# Tuning an antibody Fv against a DUF2267 protein

The target was a DUF2267 domain-containing protein from Alphaproteobacteria. Its site consisted mainly of two helical stretches near the N-terminus and the short loop joining them.

Target sequence: MSANGLPVFDKTLQTTHVWLDEIMEEIGPDRHLAWKCLAVVLHGLRDRLQIGLSAHFAAELPLLVRGVYYHDYSPARQPDDCDLEEFLEDVDDRLFNNRPTDPRAATAAVFATLSRHIPPPLIRKVQQALPKRLRTFWLDAADGVEPPPPPRFGRLMRARRPDEARVFW

Starting Fv: VH: EVQLEESGPELVKPGASVKISCKASGYTLTRPVMNWLRQKPGQGLEWIGWVNIRSNDANEKFKDKATLTADTSSSIVYMHLSSLTSDDNAVYFCTRGQFGRSFKYWGEGTLLTVSS VL: DILMTQTPLSLPVSLGDQASISCRSSQSLLDILGLNQAEWYLQKPGQSPTLLIYKASNRFSGVPDRFSGSGSGTDFTLKISRVEAEDLGVYYCFQGLRLPLTFGAGTKLEVK

Co-folded model of the target and the binder:
Amino acid sequence: MSANGLPVFDKTLQTTHVWLDEIMEEIGPDRHLAWKCLAVVLHGLRDRLQIGLSAHFAAELPLLVRGVYYHDYSPARQPDDCDLEEFLEDVDDRLFNNRPTDPRAATAAVFATLSRHIPPPLIRKVQQALPKRLRTFWLDAADGVEPPPPPRFGRLMRARRPDEARVFW
Amino acid sequence: EVQLEESGPELVKPGASVKISCKASGYTLTRPVMNWLRQKPGQGLEWIGWVNIRSNDANEKFKDKATLTADTSSSIVYMHLSSLTSDDNAVYFCTRGQFGRSFKYWGEGTLLTVSS
Amino acid sequence: DILMTQTPLSLPVSLGDQASISCRSSQSLLDILGLNQAEWYLQKPGQSPTLLIYKASNRFSGVPDRFSGSGSGTDFTLKISRVEAEDLGVYYCFQGLRLPLTFGAGTKLEVK
């Protein structure tokens, strides 16, 4: 069913749906919670990346996920310097609601999903920009995750062929 | 193709425990969520909980009755039911979703009969 | 918990009739993406349930087009335009939005 009759809207909804389903495979079949986990962890990253790197990272996000990344963005004090425990405490605070959620599991699920869909060179740059314990946590969370194949100049050139959109674009 | 193979029917005495298994083939269990459902005779479907290799959660109704675990080496999940009574007489299904479909693949069901 | 209320609980029909089953949820099933996380399942006698409709109105692969789902928010309907013998069984509506996942009580479709 097409939500708006525009292929680009259908694609970004489908792609976001795939990301949520992957997060649900790690935190359980609660779609509402999966969306909150995605948003909260992405906001944690956004607030802790230098603005140039943050923009490069966001450019690799699906259209709707990119919108989530920038929602309520305030660049006034970035990057925020924090260790793993401070990151996880922020995630825990922002996930406070009617169903208890382990902030470690939520963060690991989102990091694994990012590693599955974002090109490895960019993921490595983002990881290197994070404090060592948070970077190590991400590497452990993504252990065994199969990264996407290298892009065929799709980001530096015109859009990918339409038949490739079914995979994840 | 994904297939879910449940352990066979169980006949047990009141007060006993039972461990029901579900073996998945056609994909690895290390990432997928597996759900357990209950259907009492002549009644509807109830969601018991979910499990994967890292975690699980159960419907609050079943937290003292069911323990859900997974075995990553053989793509098998388990449900341990304790302190059985005739109220636990039911068919128990394992089931797995796939991208936007909550219960796409189903086991054949495990009939549990608790009799004195 | 989201309660799913199905009506009717029993629906006797003649083969060839149209059948209509209603499901009401105690909370909206619209997710953040604007998609209704309502599903319909059919359980034929002696079998495991099978998926018919997901996201309120999408037929699952292999489901005949005489089945249609509609509705949004809290009110959902499953229609069968011409009931066939293979359609007999119990129909369940289901919400996949939030834990605990919940089903309606079921509607038994049977021949008069």

Numbering runs sequentially along each chain, without an antibody scheme. All structures and shifts in binding were computed, and none was checked by experiment.

Initially, the heavy chain met the target's acidic Asp21, Glu25 and Glu26 and the turn at Pro29. Light CDR-L3 followed target residues 29 to 32, while CDR-L1 reached target Leu13, Trp35 and Leu64.

## CDR-L3 and the acidic helix

Step 1 combined light p.Ile32Val and p.Leu99Thr, and ranked higher than the start, becoming the current lead. In CDR-L1, the smaller valine still rested on target Trp35. In CDR-L3, threonine gave up packing against target Arg99 but kept the backbone hydrogen bond to target Asp30 and added one through its hydroxyl. That polar match may explain the gain, although neither change was tried alone.

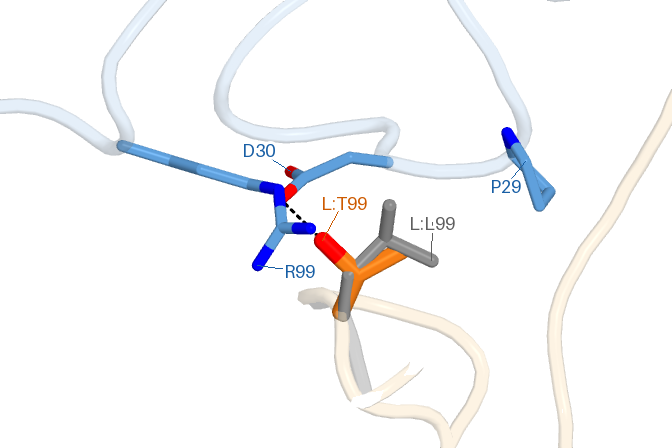
Light p.Leu99Thr is shown with the old side chain gray, the new one orange, and target Pro29, Asp30 and Arg99 blue. The close-ups each come from a single predicted structure, whose polar contacts are dashed; the text counts only contacts that most of the models share.

In step 2, heavy p.Asn52Ser with light p.Arg98Thr sent computed binding sharply down, and the pair was dropped. Asn52 in CDR-H2 had hydrogen-bonded to the backbone of target Glu25, which serine was probably too short to reach. Heavy Val33 also lost its bond to that glutamate. In CDR-L3, threonine traded arginine's contact with target His32 for a hydrogen bond to target Asp30.

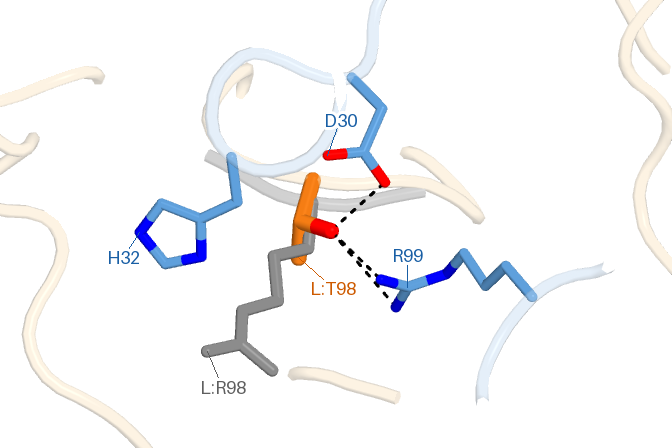
Light p.Arg98Thr appears beside target Asp30, His32 and Arg99.

Step 3 made heavy p.Gly100Val, heavy p.Lys104Trp and light p.Leu97Asn, and ranked far lower than the lead. The CDR-H3 glycine's backbone bond to target Asp21 disappeared, perhaps because valine restricts backbone shape. Light Asn97 held target Arg31 but released His32, and CDR-H1 lost contacts with target Glu25 and Glu26. Heavy position 104 had no stable contact either way.

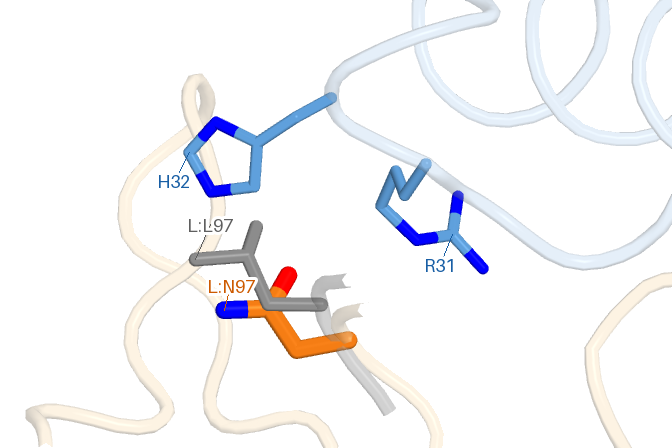
Light p.Leu97Asn is drawn with target Arg31 and His32.

Step 4, heavy p.Arg54Tyr plus p.Tyr105Met, was predicted to be harmful and was not kept. Arg54 in CDR-H2 had formed a salt bridge with target Glu26, which the neutral tyrosine only grazed. Losing that charge pair may have mattered, though an indirect effect from position 105, off the interface in CDR-H3, remained possible.

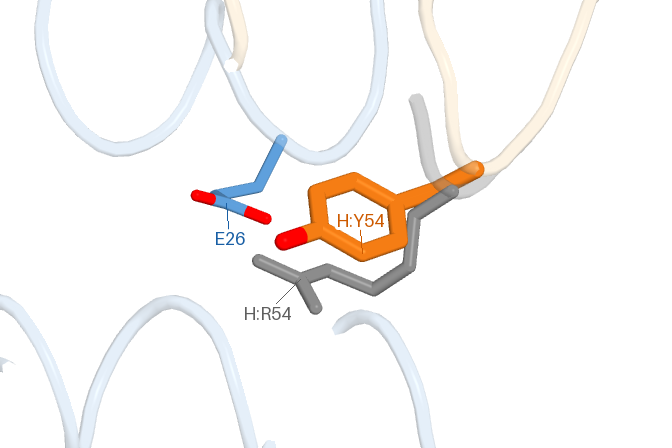
Heavy p.Arg54Tyr is shown near target Glu26.

## Around the Pro29 turn and its flanks

With heavy p.Val33Leu and light p.Gln37Phe in step 5, predicted affinity increased, making this the current lead. The longer leucine in CDR-H1 reached target Gly28 as well as Glu25, though without valine's backbone bond. Phenylalanine in CDR-L1 lay against target Arg31, as glutamine had, and light Asp31 gained a hydrogen bond to target His17. Fuller packing is a plausible reason, since an aromatic ring offers arginine a broad, flat surface.

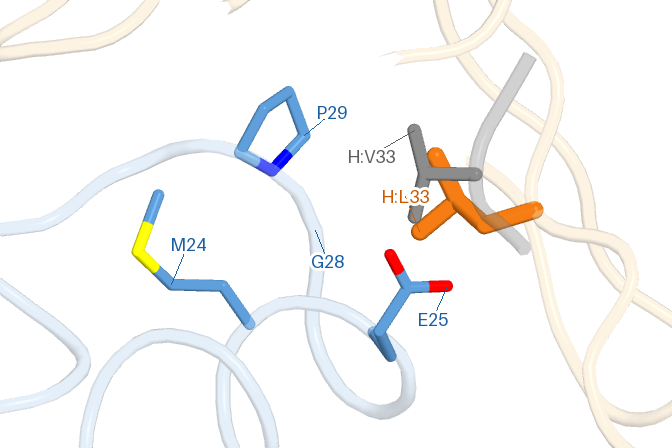
Heavy p.Val33Leu sits among target Met24, Glu25, Gly28 and Pro29.

Step 6 paired heavy p.Arg54Tyr with light p.Val32Met and was predicted to be harmless but no help, so the lead stayed. The pose shifted: tyrosine left target Glu26 for Asp102, Arg104 and Ala105, while methionine lay on target Arg31 and His32 instead of Trp35. New contacts, including some from CDR-H1, may have offset packing lost at target Ile27 and Pro29.

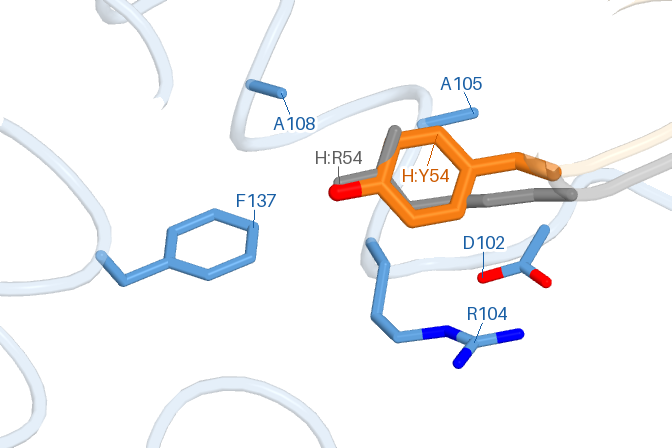
Heavy p.Arg54Tyr is shown with target Asp102, Arg104 and Ala105, the old binder laid onto the new pose.

Step 7 introduced light p.Gly96Leu and p.Leu101Phe, and the variant was predicted to bind much more weakly. Both CDR-L3 positions remained beside target Pro29, but heavy Trp47 lost that proline and light Asp31 lost its bond to target His17. The added bulk possibly crowded the turn, despite a new contact between heavy Phe99 and target Glu25.

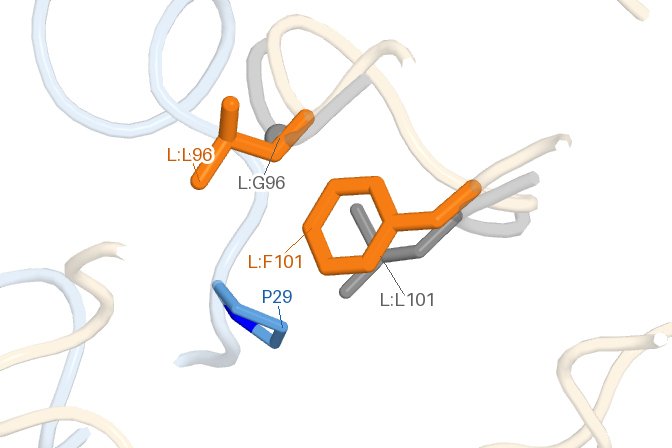
Light p.Gly96Leu and p.Leu101Phe appear with target Pro29.

## CDR-L1 and its heavy-chain partners

Computed binding went down in step 8, with light p.Leu35Arg and p.Asn58Gln. Arginine touched target His17 as leucine had, and position 58 in CDR-L2 made no lasting contact. However, light Asp31 lost its bond to that histidine and heavy Trp47 left target Pro29. The new positive charge may have unsettled CDR-L1.

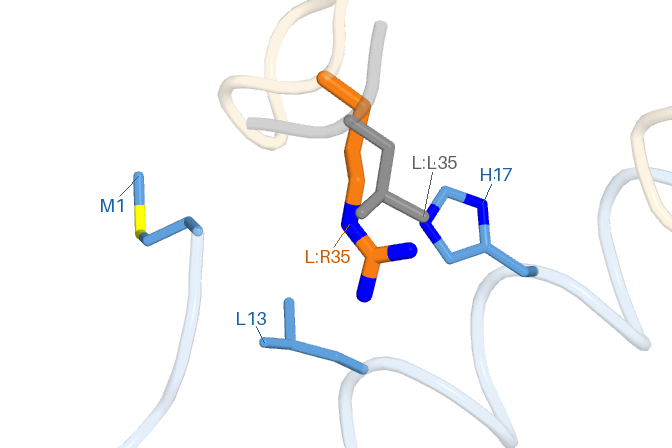
Light p.Leu35Arg is drawn beside target Met1, Leu13 and His17.

Step 9 brought together heavy p.Arg31Pro, light p.Asp31Ser and light p.Leu97Asn, and ranked much lower. No reliable pose emerged, so the new contacts were unknown. Previously, heavy Arg31 had touched target Glu25, light Asp31 had spanned target His17 and Arg31, and light Leu97 had paired with the target backbone. Disturbing any of these loops could have been responsible.

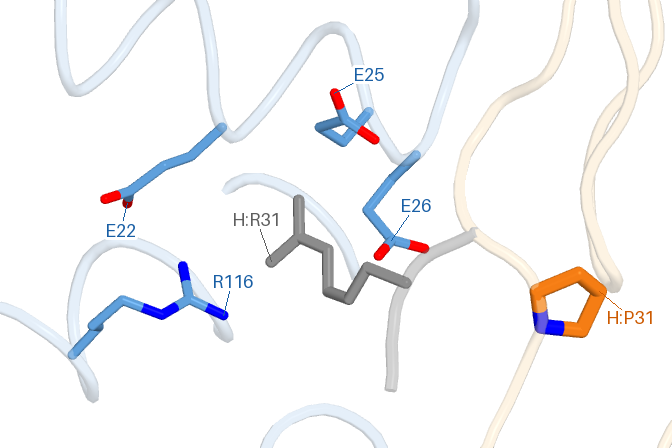
Heavy p.Arg31Pro is overlaid on the earlier design's pose, near target Glu22, Glu25, Glu26 and Arg116.

In step 10, light p.Asp31Asn with p.Leu97Val greatly decreased predicted affinity. The Fv moved, and asparagine only brushed target His17 and no longer lay against target Arg31. Valine kept a backbone bond to that arginine but not to target His32. Asparagine is close to aspartate in size, so the negative charge may have mattered, but the valine could equally share the blame.

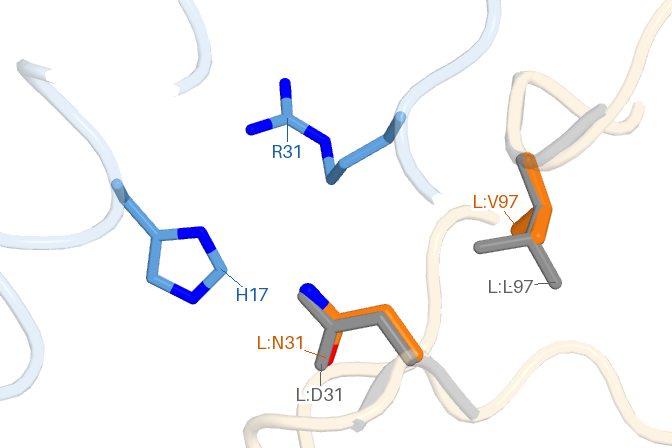
Light p.Asp31Asn and p.Leu97Val are shown with target His17 and Arg31.

Step 11, heavy p.Arg96Tyr and light p.Asp31Trp, was predicted to be very harmful. The complex could not be modelled with confidence. Tyrosine removed the CDR-H3 charge that had paired with target Glu25, while tryptophan put a large ring where a small acid had met target His17 and Arg31. Either could have been costly.

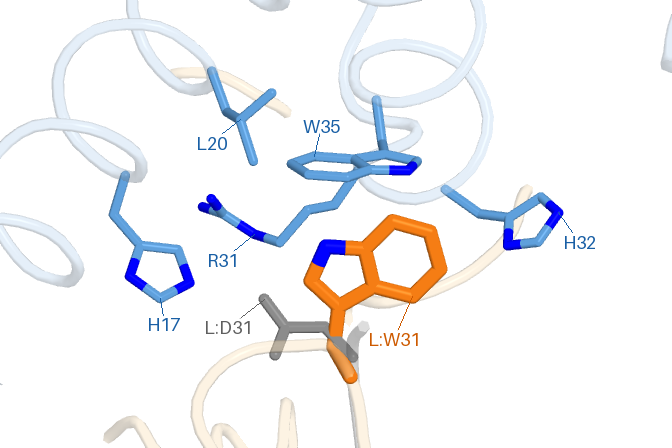
Light p.Asp31Trp is placed on the earlier design's pose, among target His17, Leu20, Arg31, His32 and Trp35.

Heavy p.Trp50Leu and light p.Phe37Leu, in step 12, ranked far lower, again without a dependable pose. Trp50 in CDR-H2 had covered target Ile27, Gly28 and Pro29, and light Phe37 had rested on target Arg31. Leucine is also hydrophobic, but probably could not replace the surface of one or both rings.

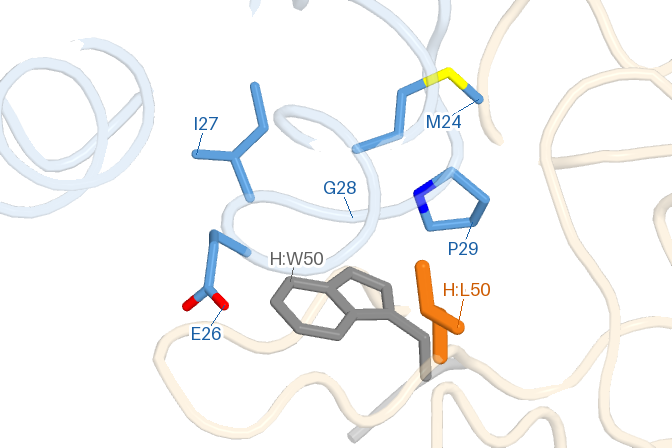
Heavy p.Trp50Leu is superimposed on the earlier design's pose, beside target Ile27, Gly28 and Pro29.

## The Arg31 and Glu25 faces of the target

Step 13 applied light p.Leu35Met, p.Leu97Ile and p.Arg98Gln to the step 5 design. It was predicted to bind more tightly and became the current lead. Methionine stayed against target His17. Isoleucine preserved the backbone pairing with target Arg31 and His32 and added packing on the histidine, which Gln98, unlike the arginine it replaced, hardly touched. That packing, or less positive charge near target Arg31, might have helped, but the contacts singled out no cause.

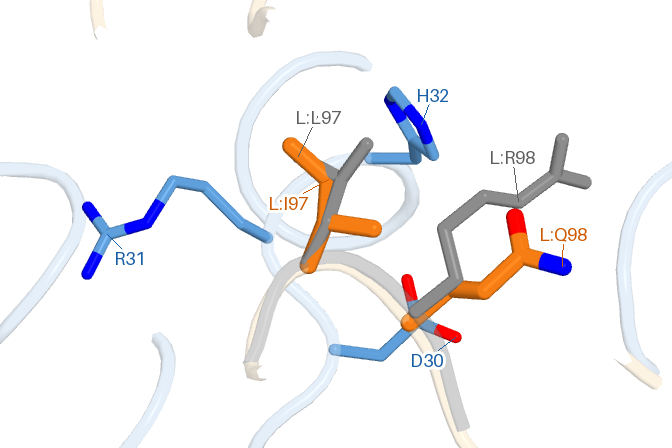
Light p.Leu97Ile and p.Arg98Gln appear alongside target Asp30, Arg31 and His32.

Step 14, heavy p.Pro32Arg with p.Phe99Gly, left computed binding about level and was not carried forward. Proline in CDR-H1 had only skimmed target Glu25, whereas arginine formed a salt bridge with it. In CDR-H3, glycine exchanged ring packing on target Asp21 for a backbone bond to Glu25, and heavy Gln98 and Arg101 took up the aspartate. These gains were perhaps cancelled by the missing ring, the loss of light Asp31's bond to target His17, and heavy Arg101 approaching the like-charged target Arg31.

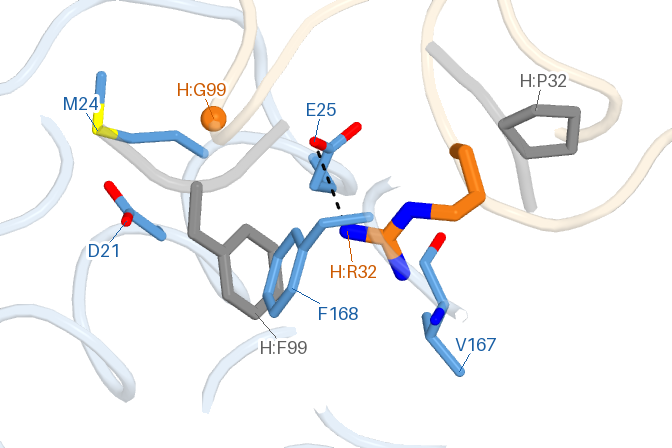
Heavy p.Pro32Arg and p.Phe99Gly are shown with target Asp21, Met24 and Glu25, the old binder laid onto the new pose.

In step 15, heavy p.Lys104Tyr and light p.Ile97Leu ranked about the same, leaving the lead in place. Heavy position 104 again made no stable contact. Leucine still packed against target His32 but kept only the backbone bond to target Arg31, suggesting that the bond to the histidine was dispensable.

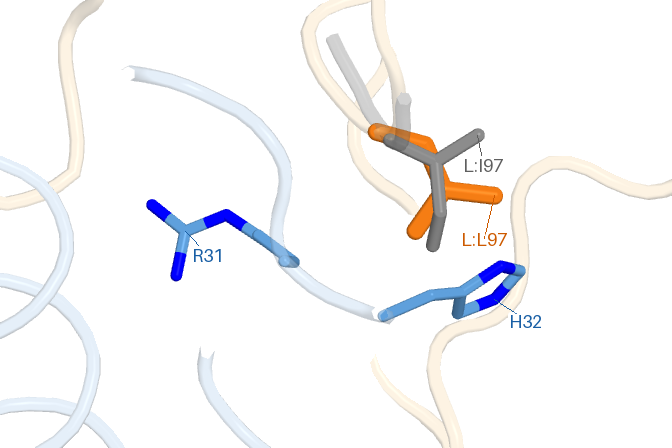
Light p.Ile97Leu is drawn next to target Arg31 and His32.

Predicted affinity decreased steeply in step 16, with light p.Gln98Asn and p.Leu101Phe. No trustworthy pose was available to explain it. Gln98 had been peripheral, whereas Leu101 had sat on target Pro29. Together with step 7, this cast suspicion on the phenylalanine, although it was never tried alone.

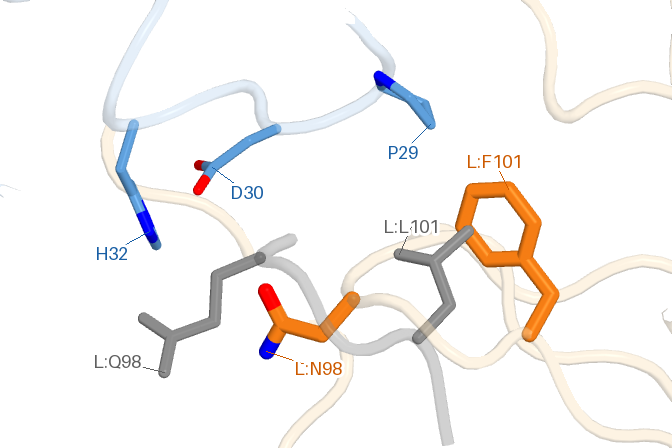
Light p.Gln98Asn and p.Leu101Phe appear with target Pro29, Asp30 and His32.

Step 17 combined heavy p.Pro32Asn and light p.Phe37Asp, and was predicted to bind far more weakly. Heavy position 32 remained marginal at target Glu25. Aspartate replaced ring packing on target Arg31 with a salt bridge, while heavy Arg101 paired with target Asp21 but also neared target Arg31. Burying a charge means stripping away its water, and the new bridges may not have repaid that cost and the lost ring.

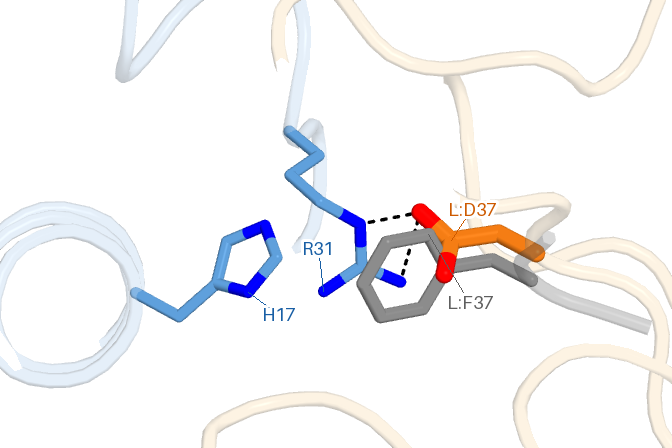
Light p.Phe37Asp is shown beside target His17 and Arg31.

## The whole interface

The best design came from step 13 and ranked far higher than the start. It carried heavy p.Val33Leu and light p.Ile32Val, p.Leu35Met, p.Gln37Phe, p.Leu97Ile, p.Arg98Gln and p.Leu99Thr, and its interface was predicted with confidence.

Final Fv: VH: EVQLEESGPELVKPGASVKISCKASGYTLTRPLMNWLRQKPGQGLEWIGWVNIRSNDANEKFKDKATLTADTSSSIVYMHLSSLTSDDNAVYFCTRGQFGRSFKYWGEGTLLTVSS VL: DILMTQTPLSLPVSLGDQASISCRSSQSLLDVLGMNFAEWYLQKPGQSPTLLIYKASNRFSGVPDRFSGSGSGTDFTLKISRVEAEDLGVYYCFQGIQTPLTFGAGTKLEVK

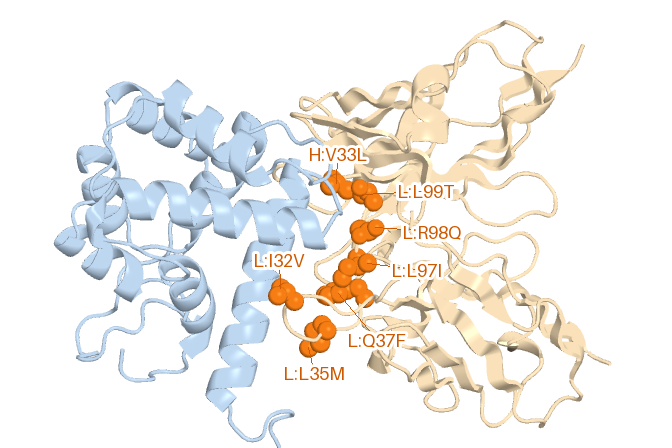
The final complex shows the target in pale blue and the binder in pale orange, with side chains that differ from the start as orange spheres.

Because the changes came in groups, preferences at single positions remain inferences. Around target Pro29, the predictions favored a close hydrophobic fit from heavy Leu33, Trp47 and Trp50 and light Leu101. They favored polar partners alongside it: heavy Asn52 for the backbone of target Glu25, and light Thr99 for target Asp30. Heavy Asp57, never varied, paired with target Arg99.

At target Arg31, His32 and His17, the preferred light chain offered an aromatic ring at 37, aspartate at 31, and isoleucine or leucine at 97. Nonpolar light Val32, Leu33 and Met35 covered the neighboring helical surface.

The predictions argued against combinations that enlarged light 96 or 101, charged light 35 or 37, replaced light Asp31, shrank heavy 50 or 52, or gave up heavy Arg96 or Gly100. Overall, they favored preserving the packing around the target's turn and Arg31 over trading it for extra salt bridges.